# Substitutions in a minibinder against a thioredoxin family protein

The target was a thioredoxin family protein from Pseudomonadota.

Target sequence: MKKIEVLGTGCKKCVTTAEQIEAVAGELGIEVTVEKVTDPAAIMGYQVMSTPAVAIDGTLVHSGSVPNRERIESLLKG

Starting binder sequence: SQNELFTVKVMRIWLKKVLKSMVKINPKSKKKKRRILRQFRRFARKNAVNGRVTFKKFLKFGPRATGHPRMDPESAAAVLKFLRKIAAAQ

The predicted pose of the binder on its target:
Amino acid sequence: MKKIEVLGTGCKKCVTTAEQIEAVAGELGIEVTVEKVTDPAAIMGYQVMSTPAVAIDGTLVHSGSVPNRERIESLLKG
Amino acid sequence: SQNELFTVKVMRIWLKKVLKSMVKINPKSKKKKRRILRQFRRFARKNAVNGRVTFKKFLKFGPRATGHPRMDPESAAAVLKFLRKIAAAQ
């Protein structure tokens, strides 16, 4: 089971990102937990300067945009 | 706004919160935390007027110290909001 953190200020892009990750994980049969992280100190602890961003199991893997489906599949399978 | 002033104390409190999160995420970054705090002390000494620094100058410290590109406007606004919150609690 993978721990997914969606980093951002809680805007619409961040909600969309979280929902799409849950949907794609479900389609792939990959067990995930998705947490939306809105605390700016926690976000900046990943040294992220652009949101939305995605961390998997504590490792920053994507930043600065809502990832498309192909990107999400790649991130989850990696 | 970018011309808004904050005390070095308020900025240091924010920075320490960020660095605590950074070390929690990756404990190997403890040396980087110490380096960034040293850099902040020098930055504050050079830039503070009556113990205060503009938000604009503080925004230049973060990316320069971390080697990251410029912070986007949405993230900068979130930091400003938290600096105000810390300042109000002092």

All structures and binding effects here were computed, and would need experiments to confirm them.

## Step 1: Glu74 to Arg

The predicted binding verdict for Glu74 to Arg in the binder: greatly worsened. In helix 4, Glu74 had only grazed target Thr9 and Cys11, yet the variant could not be placed reliably on the target. Such faint contacts did not explain the loss, though reversing the charge may have mattered. The starting design remained the current lead.

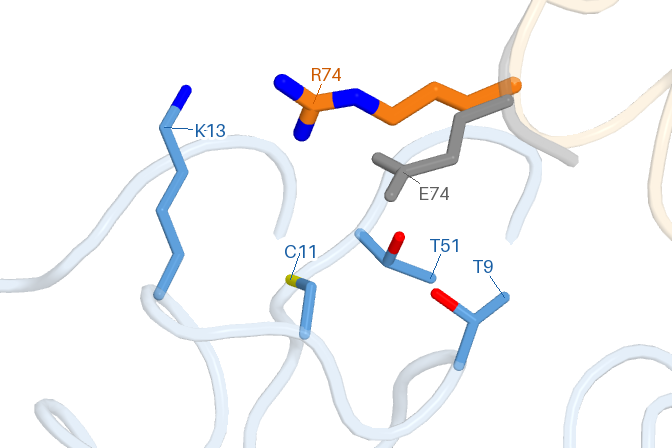
Glu74 to Arg, overlaid on the earlier pose, with the old side chain gray, the new one orange, and target Thr9, Cys11, Lys13 and Thr51 blue. Here and below, any dashes link polar atoms that lie close in one sampled model; the discussion ignores those that don't recur across predictions.

## Step 2: Trp14 to Phe

The Trp14 to Phe variant showed better predicted binding and became the current lead. In helix 1, tryptophan had rested against target Pro40 and Ala41, whereas phenylalanine met Ala41 and Met44. Binder Ser21 also gained a hydrogen bond to the backbone of target Ala42. The smaller ring may have let helix 1 settle more comfortably against this nonpolar patch.

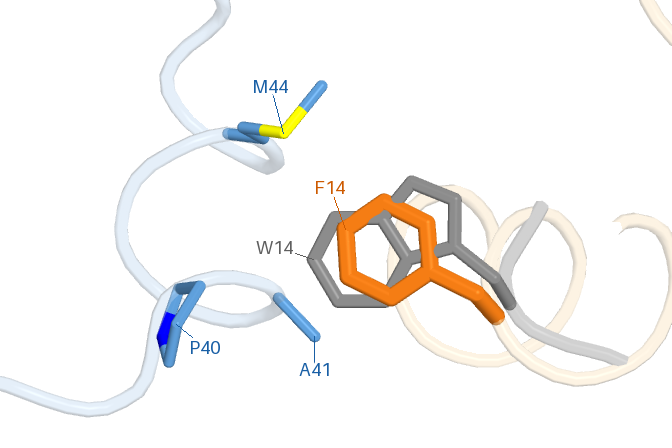
Trp14 to Phe, with target Pro40, Ala41 and Met44.

## Step 3: Asp72 to Asn

With Asp72 to Asn swapped in, the design ended up a weaker binder in the prediction. The binder's loop residue Asp72 had formed a backbone-to-backbone hydrogen bond with target Met49 and also bonded to the backbone of Thr51. Asparagine lost these bonds and lay against target Ser50, while binder Ser21 gained packing against target Ala42. Because asparagine is nearly the same shape but neutral, the carboxylate probably helped hold the loop in place. Asp72 stayed.

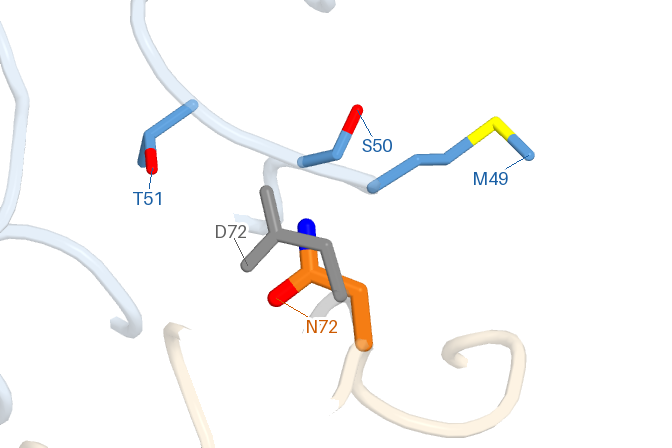
Asp72 to Asn, with target Met49, Ser50 and Thr51.

## Step 4: Met22 to His

With Met22 to His included, the binder was expected to fall far short of the current lead. Met22, in helix 1, had covered target Gly45, and the variant had no dependable docked structure. Glycine leaves the backbone exposed, and flexible, nonpolar methionine may have fitted that surface better than a polar ring could. Met22 was retained.

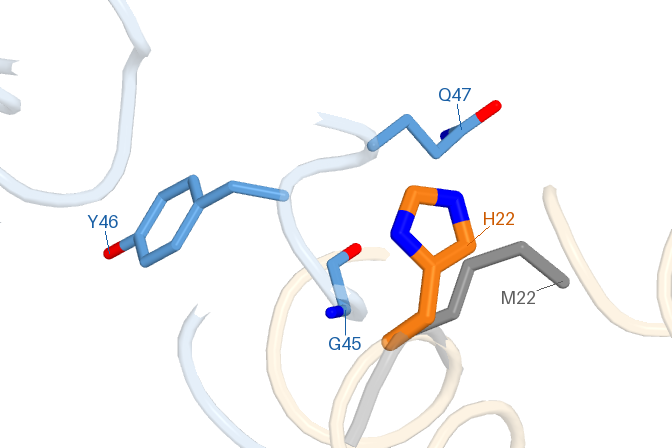
Met22 to His, overlaid on the earlier pose, with target Gly45, Tyr46 and Gln47.

## Step 5: Asp72 to Thr

When Asp72 to Thr was introduced, the computed verdict was severe impairment. The loop's hydrogen bonds to target Met49 and Thr51 gave way to glancing contact with Met49 and Ser50. Threonine is uncharged and branches close to the backbone, so it plausibly reproduced neither the bonding nor the loop shape that aspartate allowed. It was set aside.

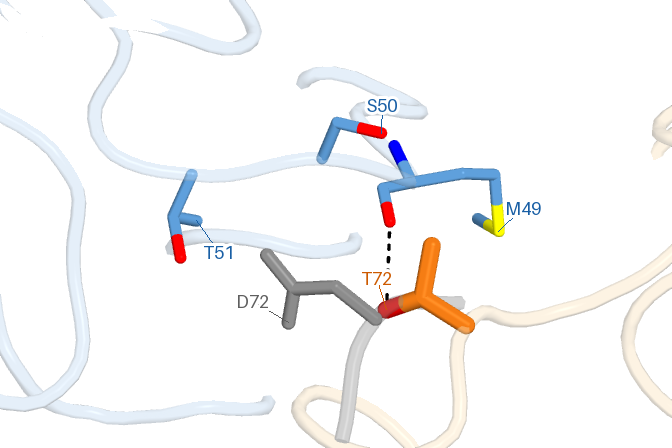
Asp72 to Thr, with target Met49, Ser50 and Thr51.

## Step 6: Ser21 to Asn

The short version for Ser21 to Asn: better predicted binding, and a new current lead. From helix 1, serine had hydrogen-bonded to the backbone of target Ala42. Asparagine bonded to the backbone of Ala41 instead, while resting against Ala42. Its longer side chain may have engaged more of this target helix.

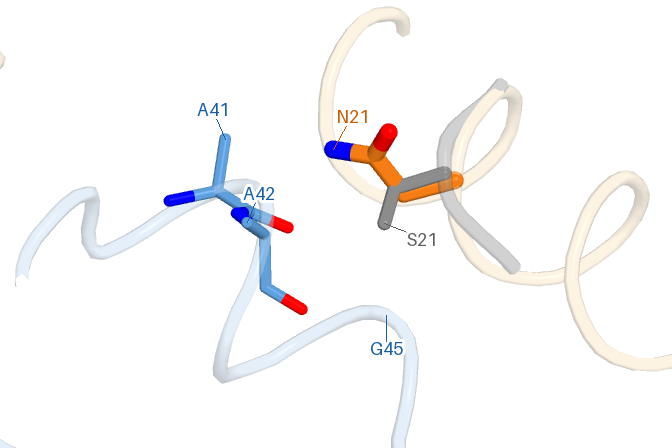
Ser21 to Asn, with target Ala41, Ala42 and Gly45.

## Step 7: Met71 to Tyr

The modelled binding verdict for Met71 to Tyr: sharply worsened. From the binder's loop, Met71 had nestled against target Met44 and Met49, but tyrosine kept only the Met44 contact. Methionines can bend to fit one another, and a rigid ring with a polar tip probably could not follow the same contour. Met71 was kept.

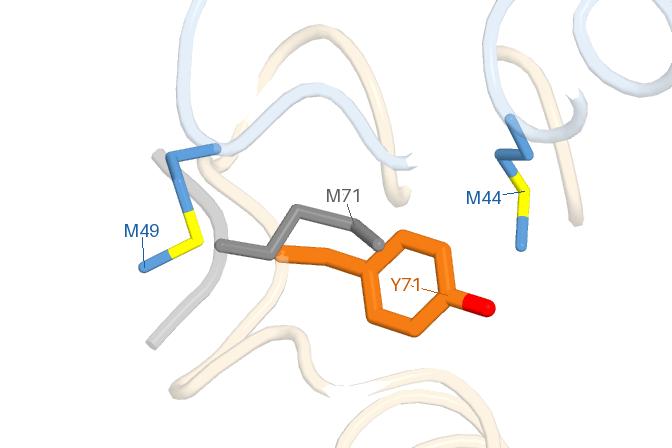
Met71 to Tyr, with target Met44 and Met49.

## Step 8: Glu74 to Arg

The Glu74 to Arg variant, now made alongside Phe14 and Asn21, showed poorer predicted binding and was dropped. Glutamate had skimmed target Thr9, Cys11 and Thr51. Arginine pressed against Cys11, but binder Asp72 lost its packing against target Ser50. The long, positive side chain may have gained its contact at the expense of the neighbouring loop.

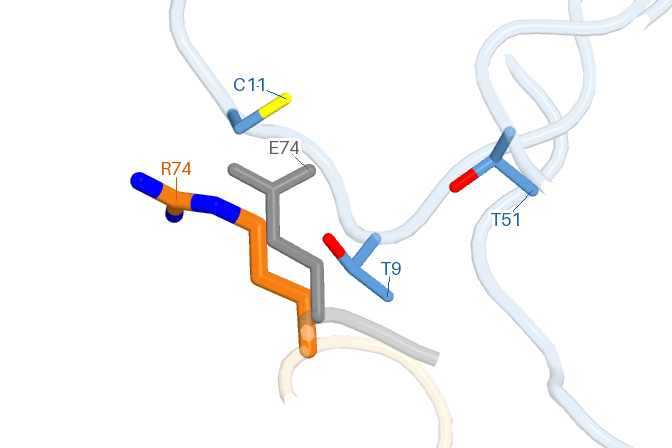
Glu74 to Arg, with target Thr9, Cys11 and Thr51.

## Step 9: Glu74 to Asp

Swapping in Glu74 to Asp left predicted binding about level with the current lead. The shorter acid brushed only target Thr9, and binder Ala78 lost its contact with that residue. Together with the arginine results, this suggested that charge mattered more here than exact reach. Glu74 remained.

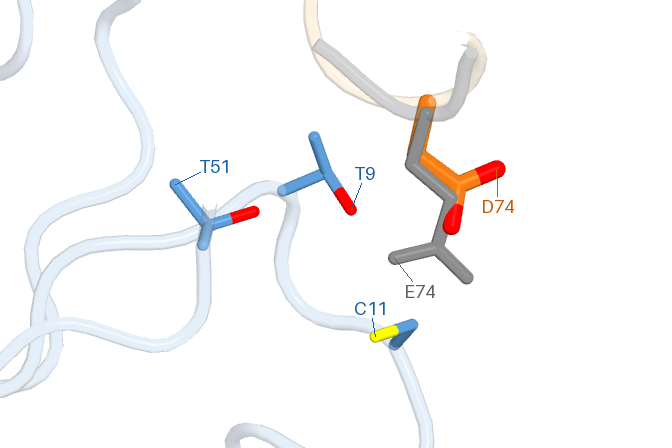
Glu74 to Asp, with target Thr9, Cys11 and Thr51.

## Step 10: Asp72 to Phe

As long as it carried Asp72 to Phe, the binder was predicted to underperform the current lead by a wide margin. Aspartate had hydrogen-bonded to target Met49 and Thr51 and leaned on Ser50, whereas the variant yielded no trustworthy arrangement. A bulky ring without hydrogen-bonding groups presumably did not suit this polar stretch of target loop, and it was not adopted.

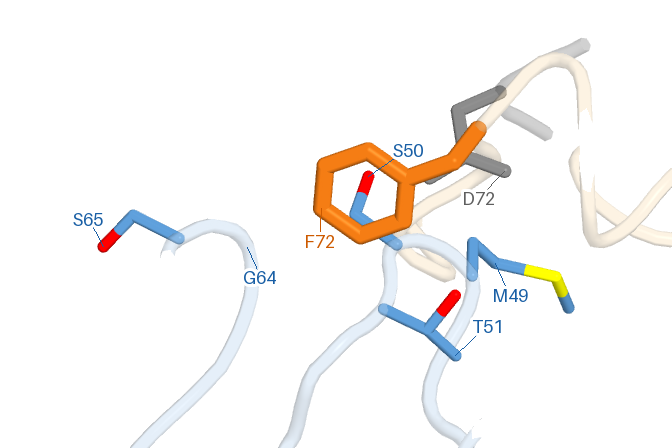
Asp72 to Phe, overlaid on the earlier pose, with target Met49, Ser50, Thr51, Gly64 and Ser65.

## Step 11: Met22 to Asn

Introducing Met22 to Asn brought a large predicted impairment in binding. In the current lead, Met22 lay across target Gly45 and Gln47; with asparagine, the binder's placement became uncertain. As with histidine, a polar replacement seemed a poor substitute for methionine's long, nonpolar chain. The current lead stood.

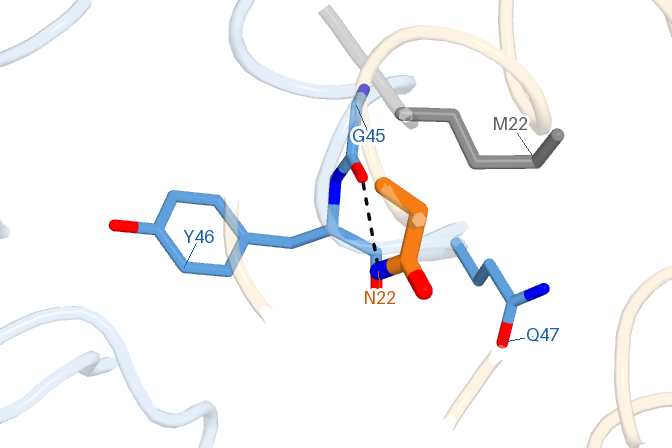
Met22 to Asn, with target Gly45, Tyr46 and Gln47.

## Step 12: Asn21 to His

In short, the prediction for Asn21 to His was little change in binding. Histidine gave up the hydrogen bond to the backbone of target Ala41 but sat against both Ala41 and Ala42. Contact from the ring may have offset the missing bond. Asn21 was carried forward.

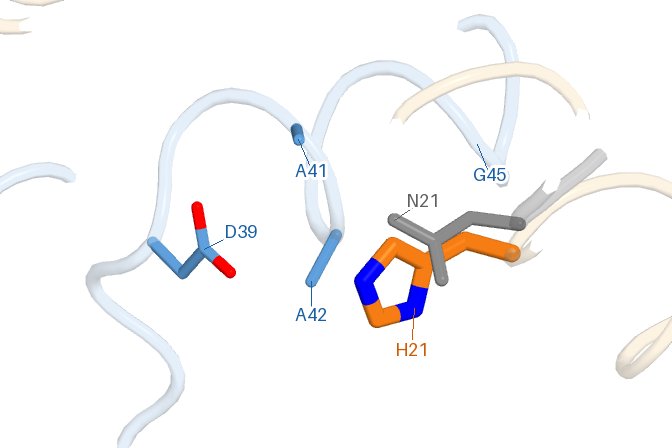
Asn21 to His, with target Asp39, Ala41, Ala42 and Gly45.

## Step 13: Arg70 to Lys

The computed binding verdict for Arg70 to Lys: steady. At this position in the binder's loop, either residue made only marginal contact with target Met49. Exchanging one positive side chain for another at the rim apparently disturbed little, and Arg70 stayed.

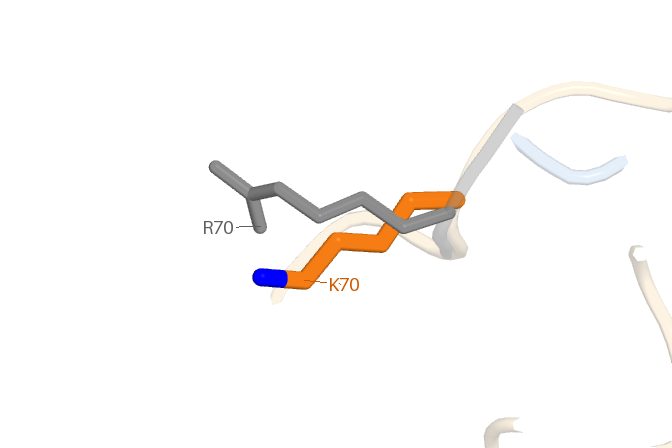
Arg70 to Lys, with no target residue near enough to be drawn.

## Step 14: Asp72 to Thr

The Asp72 to Thr variant, this time in a binder carrying Asn21, showed much poorer predicted binding and was discarded. The hydrogen bonds to target Met49 and Thr51 vanished again, as did the close fit against Ser50, leaving only light contact with Met49 and Ser50. The intervening gain in helix 1 had evidently not made aspartate dispensable.

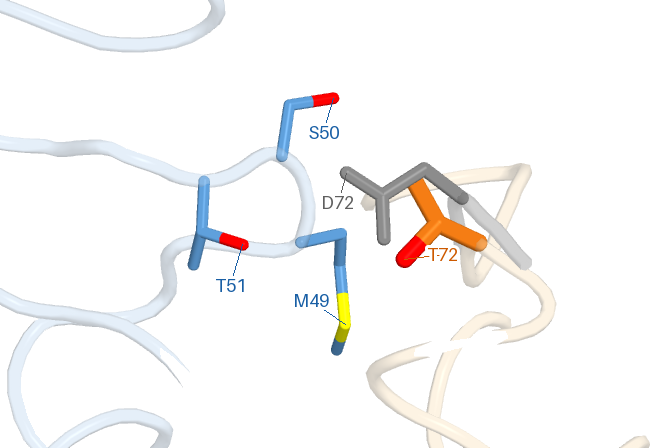
Asp72 to Thr, with target Met49, Ser50 and Thr51.

## Step 15: Ser75 to Leu

With Ser75 to Leu swapped in, the design was predicted to be a much stronger binder and became the current lead. In helix 4, serine had scarcely reached target Met49, Ser50 and Thr51. Leucine fitted against Pro40, Ile43 and Met49, probably shielding from water a nonpolar patch that serine was too small and polar to cover.

The effect spread beyond the site. Binder Pro63 and Thr66 gained contact with target Met49, and binder Lys32 gained packing against target Gln47, although binder His68 lost its own packing there.

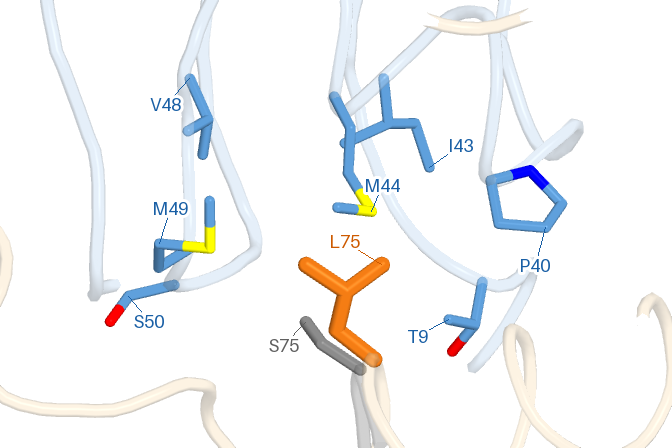
Ser75 to Leu, with target Thr9, Pro40, Ile43, Met44, Val48, Met49 and Ser50.

## Step 16: Thr66 to Phe

With Thr66 to Phe included, the binder was expected to outbind the current lead, and so replaced it. Threonine, in helix 3, had contacted target Met49, while phenylalanine spanned both Gln47 and Met49. The broad ring likely covered enough extra surface on this target loop to outweigh a lost contact between binder Phe14 and target Pro40, present in the preceding lead.

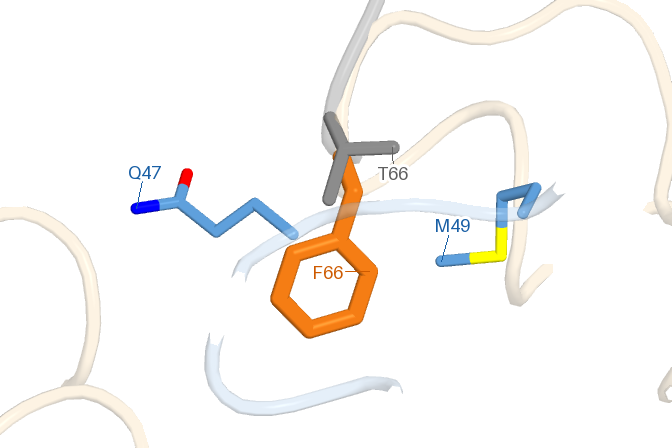
Thr66 to Phe, with target Gln47 and Met49.

## Step 17: Lys32 to Arg

When Lys32 to Arg was introduced, the modelled verdict was essentially no change in binding. From helix 2, lysine had both hydrogen-bonded to target Gln47 and lain against it. Arginine preserved only the bond, which suggested that either long hydrogen-bond donor could serve. Lys32 was retained.

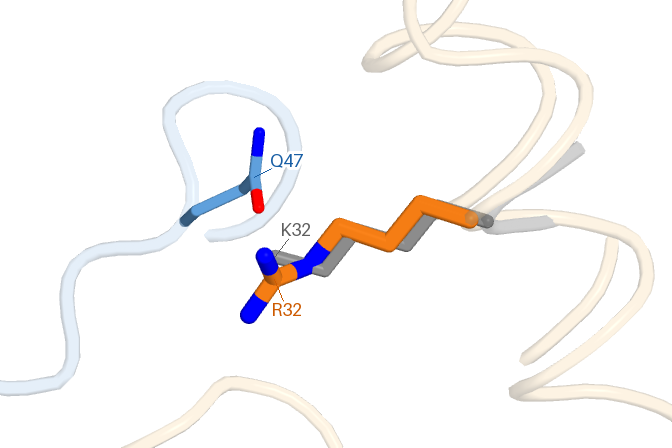
Lys32 to Arg, with target Gln47.

## Step 18: Asn21 to Tyr

The short version for Asn21 to Tyr: about the same predicted binding. Tyrosine traded the bond to the backbone of target Ala41 for one to Asp39, and rested on Ala41 and Ala42. Asparagine, histidine and tyrosine all engaged both alanines, perhaps explaining why they fared alike. Asn21 stayed.

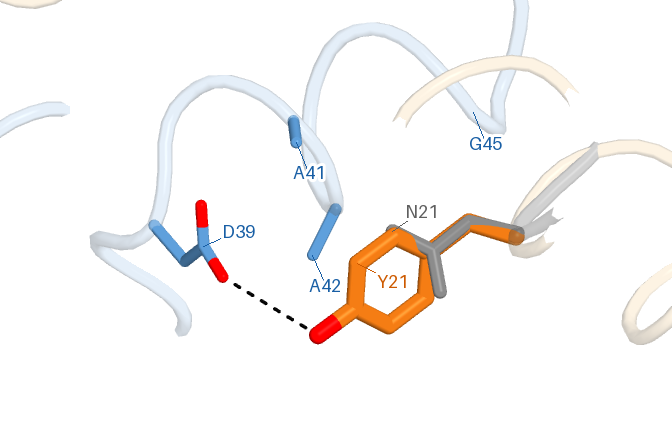
Asn21 to Tyr, with target Asp39, Ala41, Ala42 and Gly45.

## The design with Phe14, Asn21, Phe66 and Leu75

The best design overall combined Trp14 to Phe, Ser21 to Asn, Ser75 to Leu and Thr66 to Phe. It was predicted to bind far better than the start, and its interface was modelled with confidence.

Final binder sequence: SQNELFTVKVMRIFLKKVLKNMVKINPKSKKKKRRILRQFRRFARKNAVNGRVTFKKFLKFGPRAFGHPRMDPELAAAVLKFLRKIAAAQ

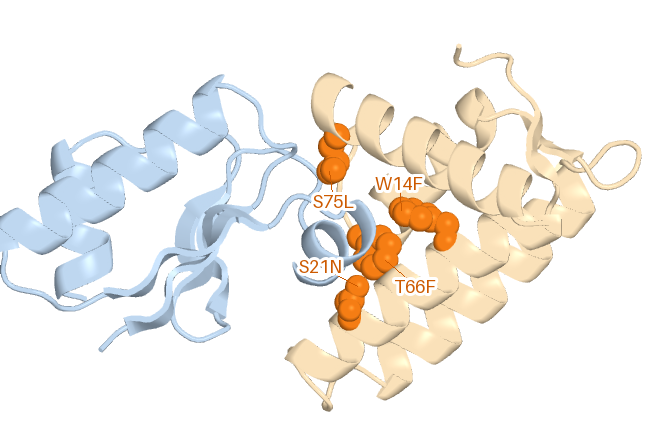
The whole final complex, with the target pale blue, the binder pale orange, and side chains that differ from the start as orange spheres.

## What this target wants from a binder

The predictions favored nonpolar coverage of the target from Pro40 to Met49. On the binder, that meant leucine at 75 against target Pro40, Ile43 and Met49, phenylalanine at 14 against Ala41 and Met44, and phenylalanine at 66 across Gln47 and Met49. Flexible methionines suited binder positions 22 and 71. Binder Val18, Ile25, Pro63, His68, Ala78 and Phe82 also lined the interface, but were never varied.

Among polar contacts, the clearest preference was for binder Asp72, hydrogen-bonded to target Met49 and Thr51. Binder position 32 accepted lysine or arginine as a donor to target Gln47, and position 21 accepted asparagine, histidine or tyrosine against target Ala41 and Ala42. At the rim, either acid served at binder position 74, and lysine or arginine at 70.

The predictions argued against replacing binder Asp72, even with the similar asparagine, and against histidine or asparagine at 22, tyrosine at 71 and arginine at 74.